# Mutating a nanobody against a KTSC domain protein

The target is a KTSC domain-containing protein from Paraburkholderia, possibly a single domain of it. Its binding site combines a helical stretch with neighboring strands and loops, offering aromatic rings and lysines.

Target sequence: METNHITLDSVESSQIGAIGHDPLTNTLAMQFKAKKDAPVYHYANVDAAMFEALKTAESVGKHFATHIKAFPQKYPCTRIPAPEVEV

Starting nanobody: QVQLVESGGGLVQAGGSLRLSCAASGSISSGGAMGWYRQAPGKERELVAAINFLGITDYADSVKGRFTISRDNAKNTVYLQMNSLKPEDTAVYYCNFLRVRLFGPSDGDKQYWGKGTPVTVSS

This is the structural model for those sequences.
């Protein structure tokens, strides 16, 4: 079950714009820098300790790539498109 | 492009051991993981073990304590030491390289697969 909203906070990274976490669902939310409306990606099975390690890493992008992206069977990814509410 | 060549498979009696090797050639980056998946007849391919360049590992529960993955960074080679083998470990074992882009989302990552090496564990 995807959450409807996870609060995103900006981070200092050349490639990552914002990250967030829902500790009730152990869901990491990540938004990468992009030229246009960037989708949000959810990564499952990310507990609070892993999120804190990511948030405080010297490089958020490198830590994400090595600890989360490299293990997709442990941390499955779901792409969350922008909502279709502006008509 | 990346090529993966497995070796070390074969027939072994239950309780025995095998060591699989996977040599990678081509453009290998430090931003990914290598590992092993297996597929038995009539079953889905499943993760066995994975290791990234930092030595962080992930194992399927069914093999923990019996299998050990390791990596020789100088040779771009990963090994799977399989001990205490059981007939249910019988499968084709596939080497996998997950090329992780250092930047960007996971849907931009690529996987590369070997041709597979059969392992048969007889009772």
């Amino acid at each position: 079950m995807e959450t409807n909203h996870i609060t995103l906070d900006s981070v200092e990274s050349s490639q990552i714009g914002a990250i967030g976490h829902d500790p009730l669902t152990n869901t990491l939310a990540m938004q990468f820098k992009a030229k246009k409306d960037a989708p949000v990606y959810h990564y499952a099975n990310v507990d609070a300790a892993m999120f804190e390690a990511l948030k405080t890493a010297e490089s958020v992008g490198k830590h994400f790539a090595t600890h989360i992206k490299a293990f997709p069977q442990k941390y499955p990814c779901t792409r969350i498109p922008a909502p279709e509410v502006e008509v | 492009q990346v090529q993966l060549v497995e070796s070390g498979g074969g027939l072994v009696q239950a309780g025995g051991s095998l060591r699989l090797s996977c040599a990678a050639s081509g453009s290998i980056s430090s931003g990914g993981a290598m590992g092993w998946y297996r597929q038995a007849p009539g079953k889905e391919r499943e993760l066995v073990a994975a290791i990234n360049f930092l030595g962080i590992t992930d194992y399927a529960d069914s093999v923990k304590g019996r299998f050990t993955i390791s990596r020789d960074n100088a040779k771009n080679t990963v090994y799977l030491q399989m001990n205490s083998l059981k007939p249910e470990d019988t499968a084709v074992y596939y080497c996998n390289f997950l090329r992780v882009r250092l930047f960007g989302p996971s849907d931009g990552d690529k996987q590369y697969w070997g041709k597979g090496t059969p392992v048969t564990v007889s009772s």

Structures are computed, not measured, as is every verdict on whether binding strengthens, weakens or holds. Numbering runs sequentially along each chain, not by an antibody scheme. Each round mutates the nanobody baseline, the best design so far.

## Round 1: L102W + S106T

In CDR3, Leu102 touches target Lys62, while Ser106 hydrogen-bonds to target Tyr43 and contacts Cys77. What do bulkier replacements do?

Prediction: The variant ranks about level, and the baseline stays. Trp102 additionally reaches target Gln15, Gly61 and Ala65, but Thr106 has no lasting contact, so gain and loss may cancel.

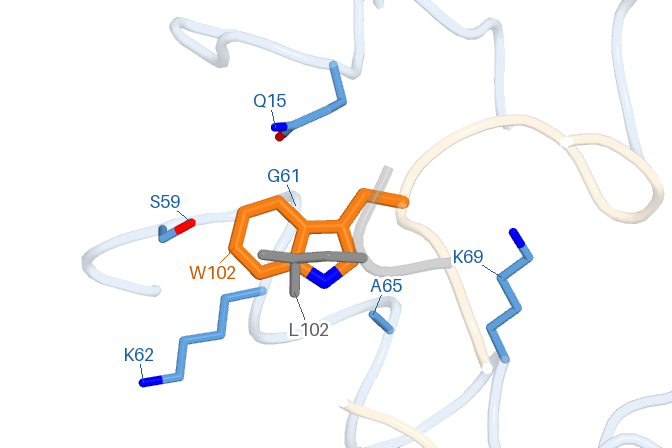
L102W near target Gln15, Lys62 and Ala65, with the old side chain gray, the new orange and the target blue. Only one of the repeated predictions is pictured each time, with dashes for its possible hydrogen bonds; only those that persist from model to model count as bonds in the text.

## Round 2: I56G + F103G

Ile56 in CDR2 rests against target His67 and Phe71, and Phe103 in CDR3 against target Gln15. What if both lose their side chains?

Prediction: The pair ranks higher and becomes the baseline. Gly56 only grazes Phe71 and Ser106 loosens its hold, but Gly103 gains a backbone hydrogen bond to target Lys69. Glycine's flexibility may let the loop approach that lysine.

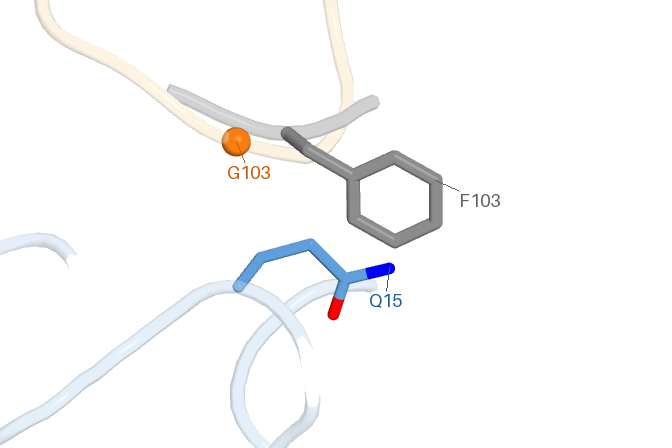
F103G beside target Gln15.

## Round 3: A50T + I51P + V100I

In CDR2, Ala50 contacts target Phe71 and Ile51 brushes it. Val100 in CDR3 meets target Ala65 and Lys69. How does this trio fare?

Prediction: It ranks far lower and is dropped. No reliable binding mode emerges, so contacts cannot explain why, though proline might distort the nanobody's strand.

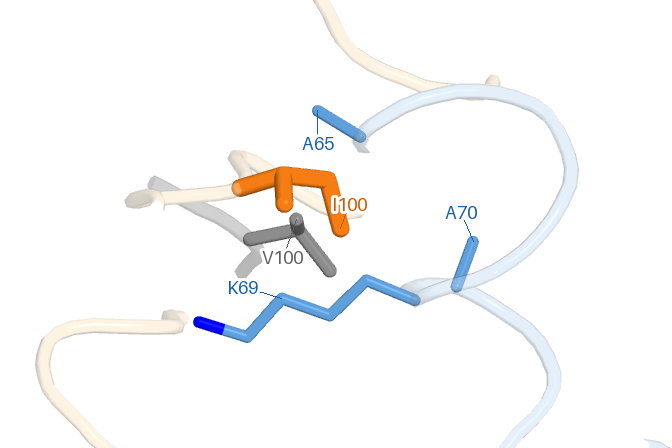
V100I beside target Ala65, Lys69 and Ala70.

## Round 4: L54P + G56I + R101S

In CDR2, Leu54 touches target Thr66 and Gly56 skims Phe71. The backbone of CDR3's Arg101 bonds to target Lys69. Does the ranking move?

Prediction: Not appreciably, so the baseline stands. Pro54 keeps Thr66, and Ile56 regains target His67. Ser101 adds a hydrogen bond to Lys69 while Gly103 loses its own, possibly an even trade.

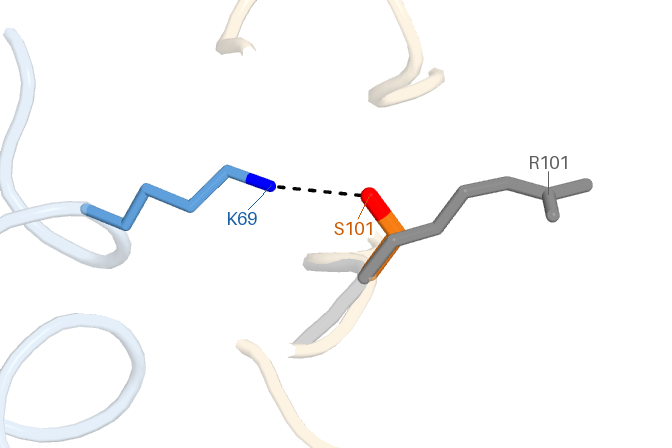
R101S beside target Lys69.

## Round 5: N52T + L54F

Asn52 in CDR2 hydrogen-bonds to the backbone of target Thr66 and lies against Phe71. Leu54 also touches Thr66. What follows from replacing both?

Prediction: The pair is expected to reduce affinity and is discarded. Both positions keep their packing, but the shorter Thr52 lacks the hydrogen bond, a plausible cause.

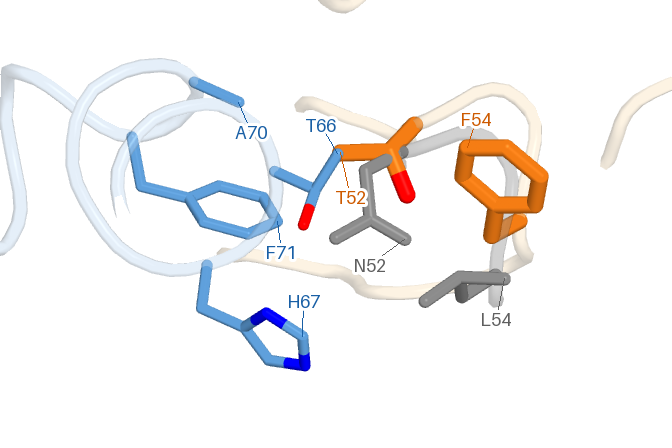
N52T + L54F near target Thr66 and Phe71.

## Round 6: D58Q + G103S

Asp58 in CDR2 contacts target Phe71 and Lys74, and Gly103 bonds to target Lys69. How do neutral polar replacements compare?

Prediction: They rank lower and are not kept. Gln58 retains both contacts but has no negative charge to complement Lys74. Ser103 bonds to target Gln15 instead of Lys69. Either change could be responsible.

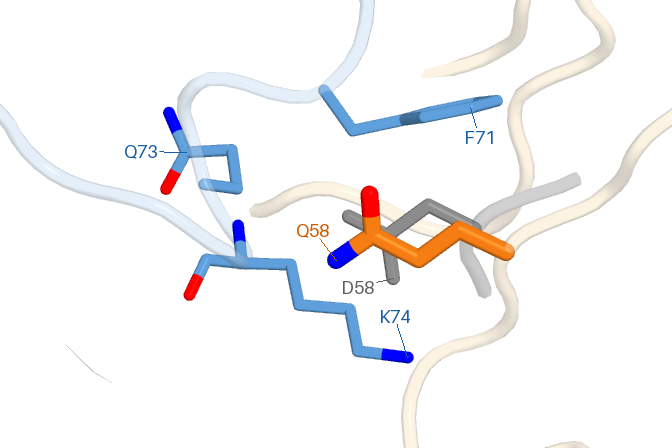
D58Q near target Phe71, Gln73 and Lys74.

## Round 7: G31L + G104P

Gly31 in CDR1 has no stable contact, while Gly104 in CDR3 bonds through its backbone to target Lys69. What happens without these glycines?

Prediction: The mutations are expected to enhance affinity and enter the baseline. Pro104 keeps the bond and meets target Phe32 and Tyr41, displacing Pro105 from Phe32. Leu31 grazes target Thr66, and nanobody Thr57 gains a backbone bond to target Lys74. Proline may stiffen the loop while giving the aromatics a nonpolar partner.

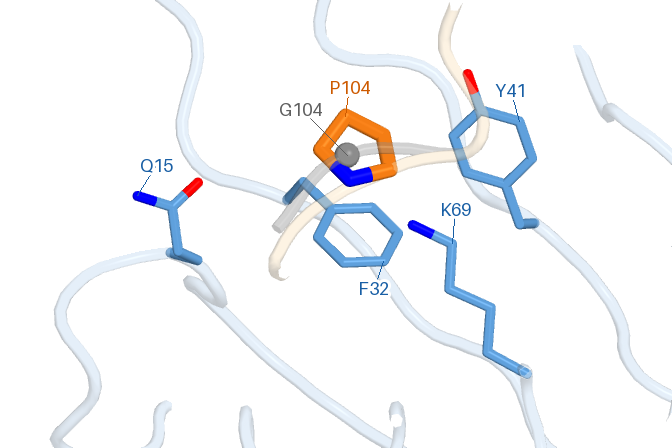
G104P near target Phe32, Tyr41 and Lys69.

## Round 8: R101S + K110Y

Arg101 bonds through its backbone to target Lys69, and Lys110, also in CDR3, has no steady partner. Does shedding their positive charges matter?

Prediction: The ranking holds, as does the baseline. Tyr110 finds no partner either, and Ser101's extra bond to Lys69 brings no evident benefit.

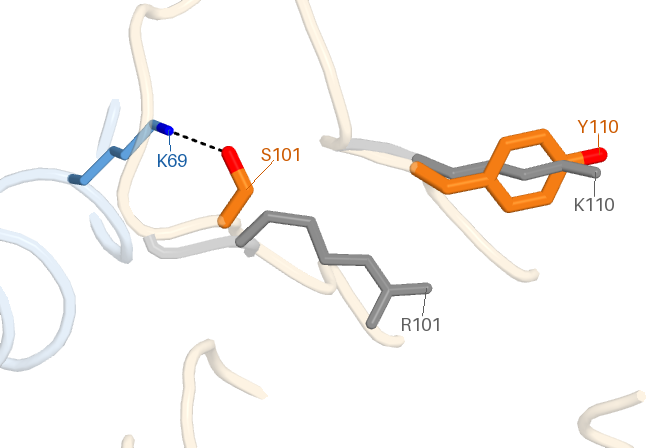
R101S + K110Y, with target Lys69.

## Round 9: G56S + G103S

Gly56 brushes target Phe71, and Gly103 bonds to target Lys69. How does serine do at both positions?

Prediction: The baseline prevails, as this variant ranks lower. Ser56 packs against Phe71 and Ser103 keeps its bond, but nanobody Pro104 and Thr57 lose theirs to target Lys69 and Lys74. Added CDR3 packing apparently fails to compensate.

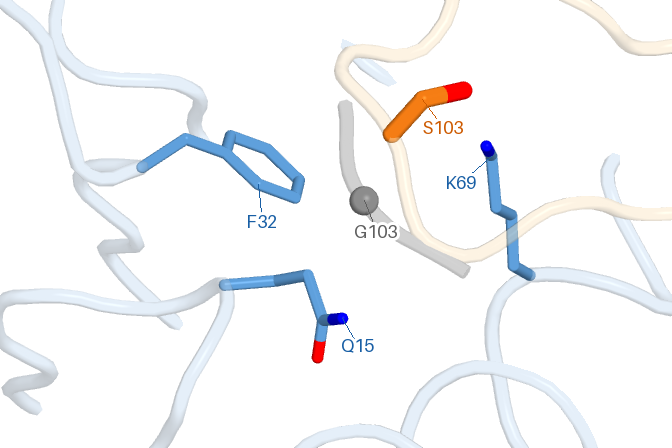
G103S near target Gln15, Phe32 and Lys69.

## Round 10: L31F + I51V + N52S

Leu31 and Ile51 lightly touch target Thr66 and Phe71, respectively. Asn52 bonds to Thr66's backbone and contacts Phe71. What is the net effect?

Prediction: Reduced affinity is expected, so the baseline remains. Phe31 rests on target Lys62 and Thr66, and Val51 changes little. Ser52, like threonine earlier, loses the hydrogen bond, suggesting that asparagine's reach matters.

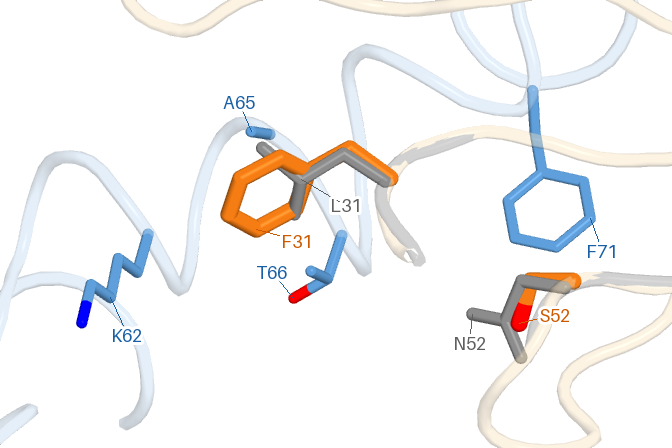
L31F + N52S near target Lys62, Thr66 and Phe71.

## Round 11: R101S + S106G + Q111R

In CDR3, Arg101 bonds to target Lys69, while Ser106 and Gln111 lack stable contacts. Where does this combination rank?

Prediction: It ranks higher, and all three carry forward. Ser101 adds its bond to Lys69, Gly106 stays unengaged, Arg111 brushes target Pro72, and nanobody Pro105 reaches target Cys77. R101S appeared in earlier ties, so the other mutations or the combination may account for the gain.

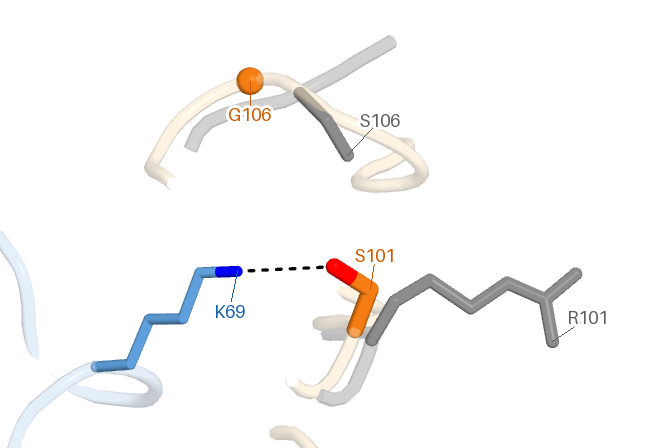
R101S + S106G, with target Lys69.

## Round 12: L98I + P105L

In CDR3, Leu98 contacts target Ala70 and Pro72, and Pro105 contacts target Phe32, Tyr41 and Cys77. Are other nonpolar residues equivalent?

Prediction: The variant ranks much lower and is set aside. Ile98 loses Ala70, and Leu105 loses both aromatics. Shape seems to matter beyond hydrophobicity.

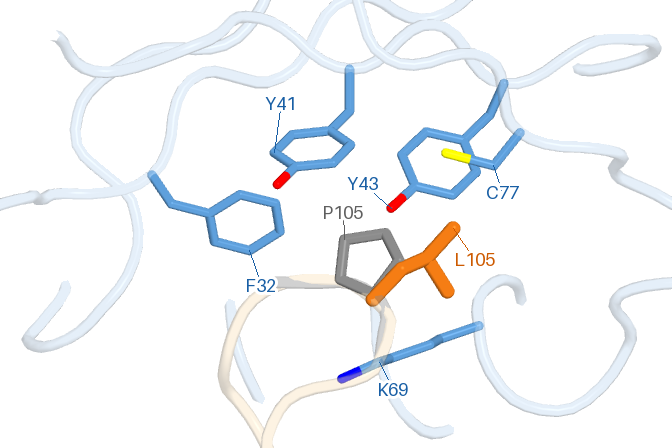
P105L near target Phe32, Tyr41 and Cys77.

## Round 13: L54P + K110Y

Leu54 touches target Thr66, and Lys110 has no regular contact. What do these mutations do together?

Prediction: Expected affinity is about unchanged, and neither is adopted. Pro54 touches Thr66 and target His67, while Tyr110 remains unengaged. Both positions appear tolerant of these swaps.

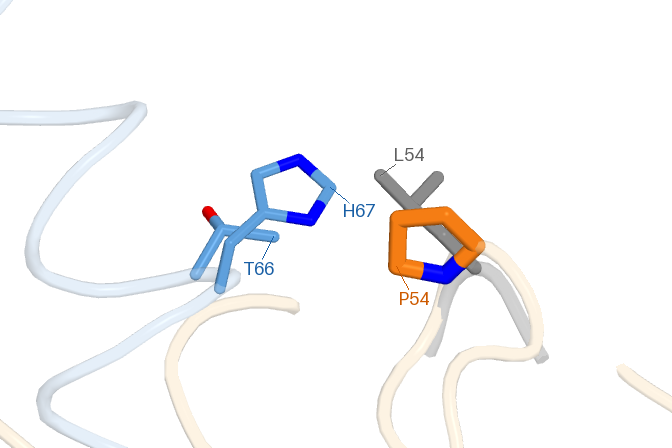
L54P beside target Thr66 and His67.

## Round 14: G32R + G103R + R111Q

Gly32 in CDR1 grazes target Ala70, Gly103 bonds to Lys69, and Arg111 skims Pro72. What does redistributing arginine do?

Prediction: A large reduction in affinity is expected, and the baseline stays. Arg32 and Gln111 have no steady contacts. Arg103 keeps its backbone bond, but nanobody Pro104 loses its bond to Lys69, and Thr57 and Asp58 lose theirs to target Lys74. Bulk or charge repulsion may unsettle the fit.

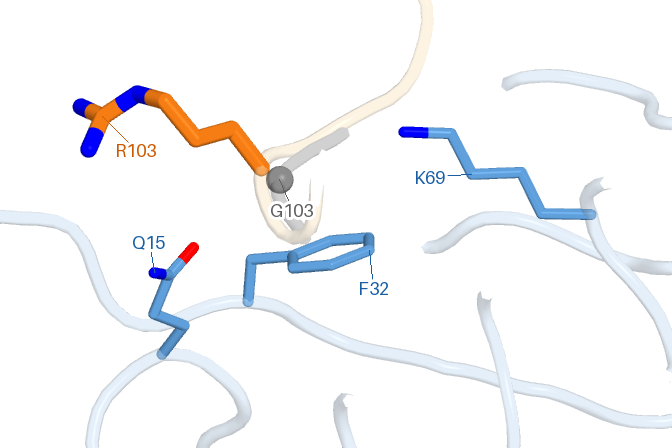
G103R near target Gln15, Phe32 and Lys69.

## Round 15: N52F + G103F

Asn52 and Gly103 hydrogen-bond to target Thr66 and Lys69, respectively. How do aromatic rings fare here?

Prediction: They rank far lower and are rejected. The model finds no dependable pose, leaving the cause uncertain, though phenylalanine cannot reproduce asparagine's side-chain bond.

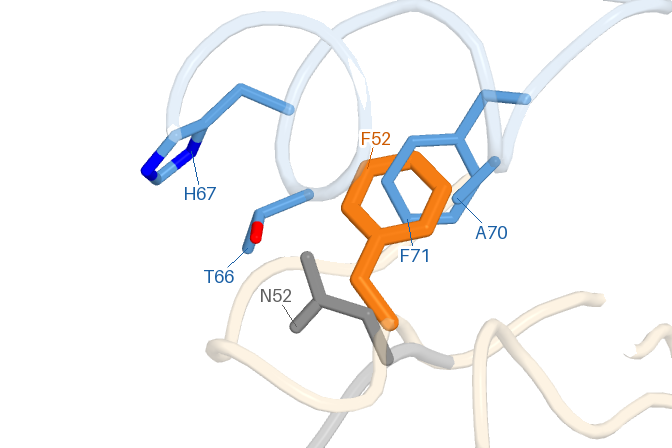
N52F, overlaid on the earlier design's pose, near target Thr66 and Phe71.

## Round 16: G32N + G103S

Gly32 lightly touches target Ala70, and Gly103 bonds to target Lys69. What do small polar side chains do?

Prediction: This pair ranks lower, leaving the baseline intact. Asn32 has no lasting contact. Ser103 keeps its bond, but Pro104 again loses its bond to Lys69, hinting that a side chain at 103 shifts the loop.

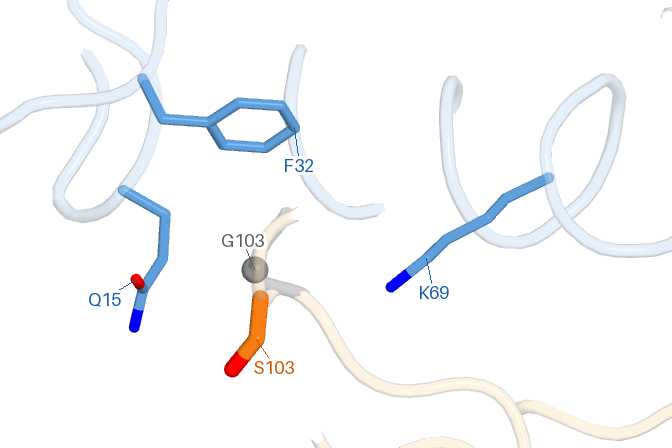
G103S with target Gln15, Phe32 and Lys69.

## Round 17: D58E + L102G + P105V

Asp58 contacts target Phe71 and bonds to Lys74's backbone. Leu102 touches target Gln15, and Pro105 meets Phe32, Tyr41 and Cys77. How do the replacements compare?

Prediction: They rank far lower and are dropped. Glu58 preserves the contacts, but nanobody Thr57 loses its Lys74 bond and Gly102 merely skims the surface. Val105 reaches target Tyr43 yet, like leucine, loses Phe32 and Tyr41, a likely contributor.

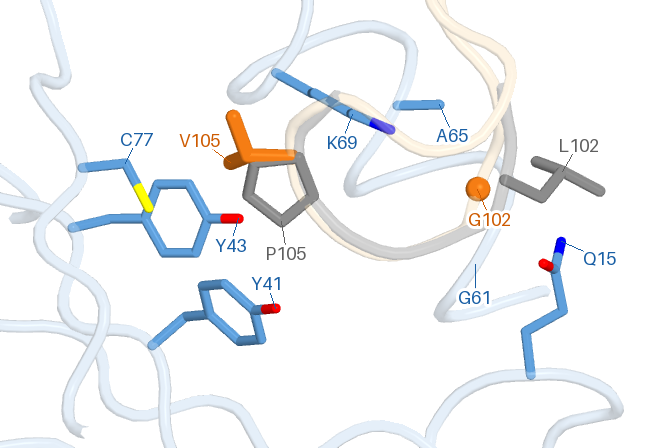
P105V + L102G near target Gln15, Tyr41, Tyr43 and Cys77.

## What the target wants

The best design comes from round 11 and carries G31L + I56G + R101S + F103G + G104P + S106G + Q111R. It ranks far higher than the start, with moderate confidence in its predicted interface.

Final nanobody: QVQLVESGGGLVQAGGSLRLSCAASGSISSLGAMGWYRQAPGKERELVAAINFLGGTDYADSVKGRFTISRDNAKNTVYLQMNSLKPEDTAVYYCNFLRVSLGPPGDGDKRYWGKGTPVTVSS

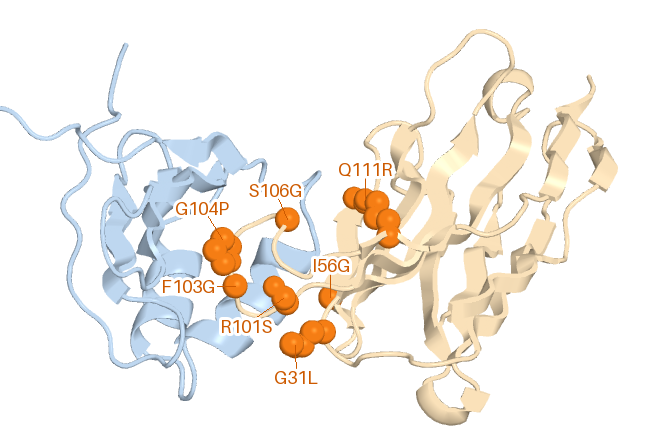
The final complex, with the target pale blue, the nanobody pale orange and mutated side chains as orange spheres.

Mutations always came in groups, so individual preferences are inferences. The predictions favor a CDR3 that surrounds target Lys69 with backbone bonds from Ser101, Gly103 and Pro104, plus a salt bridge from Asp109. They favor prolines at 104 and 105 against target Phe32 and Tyr41, and nonpolar Leu98 and Val100 along the target helix.

In CDR2, they favor small Ala50 against target Phe71, Asn52's amide at Thr66, and Thr57 and Asp58 beside Lys74. Nanobody positions 54 and 110 look more permissive.

The predictions argue against replacing Asn52 or Pro105, or adding side chains at 32 or 103. Extra packing seldom appears to repay lost hydrogen bonds to the target's lysines.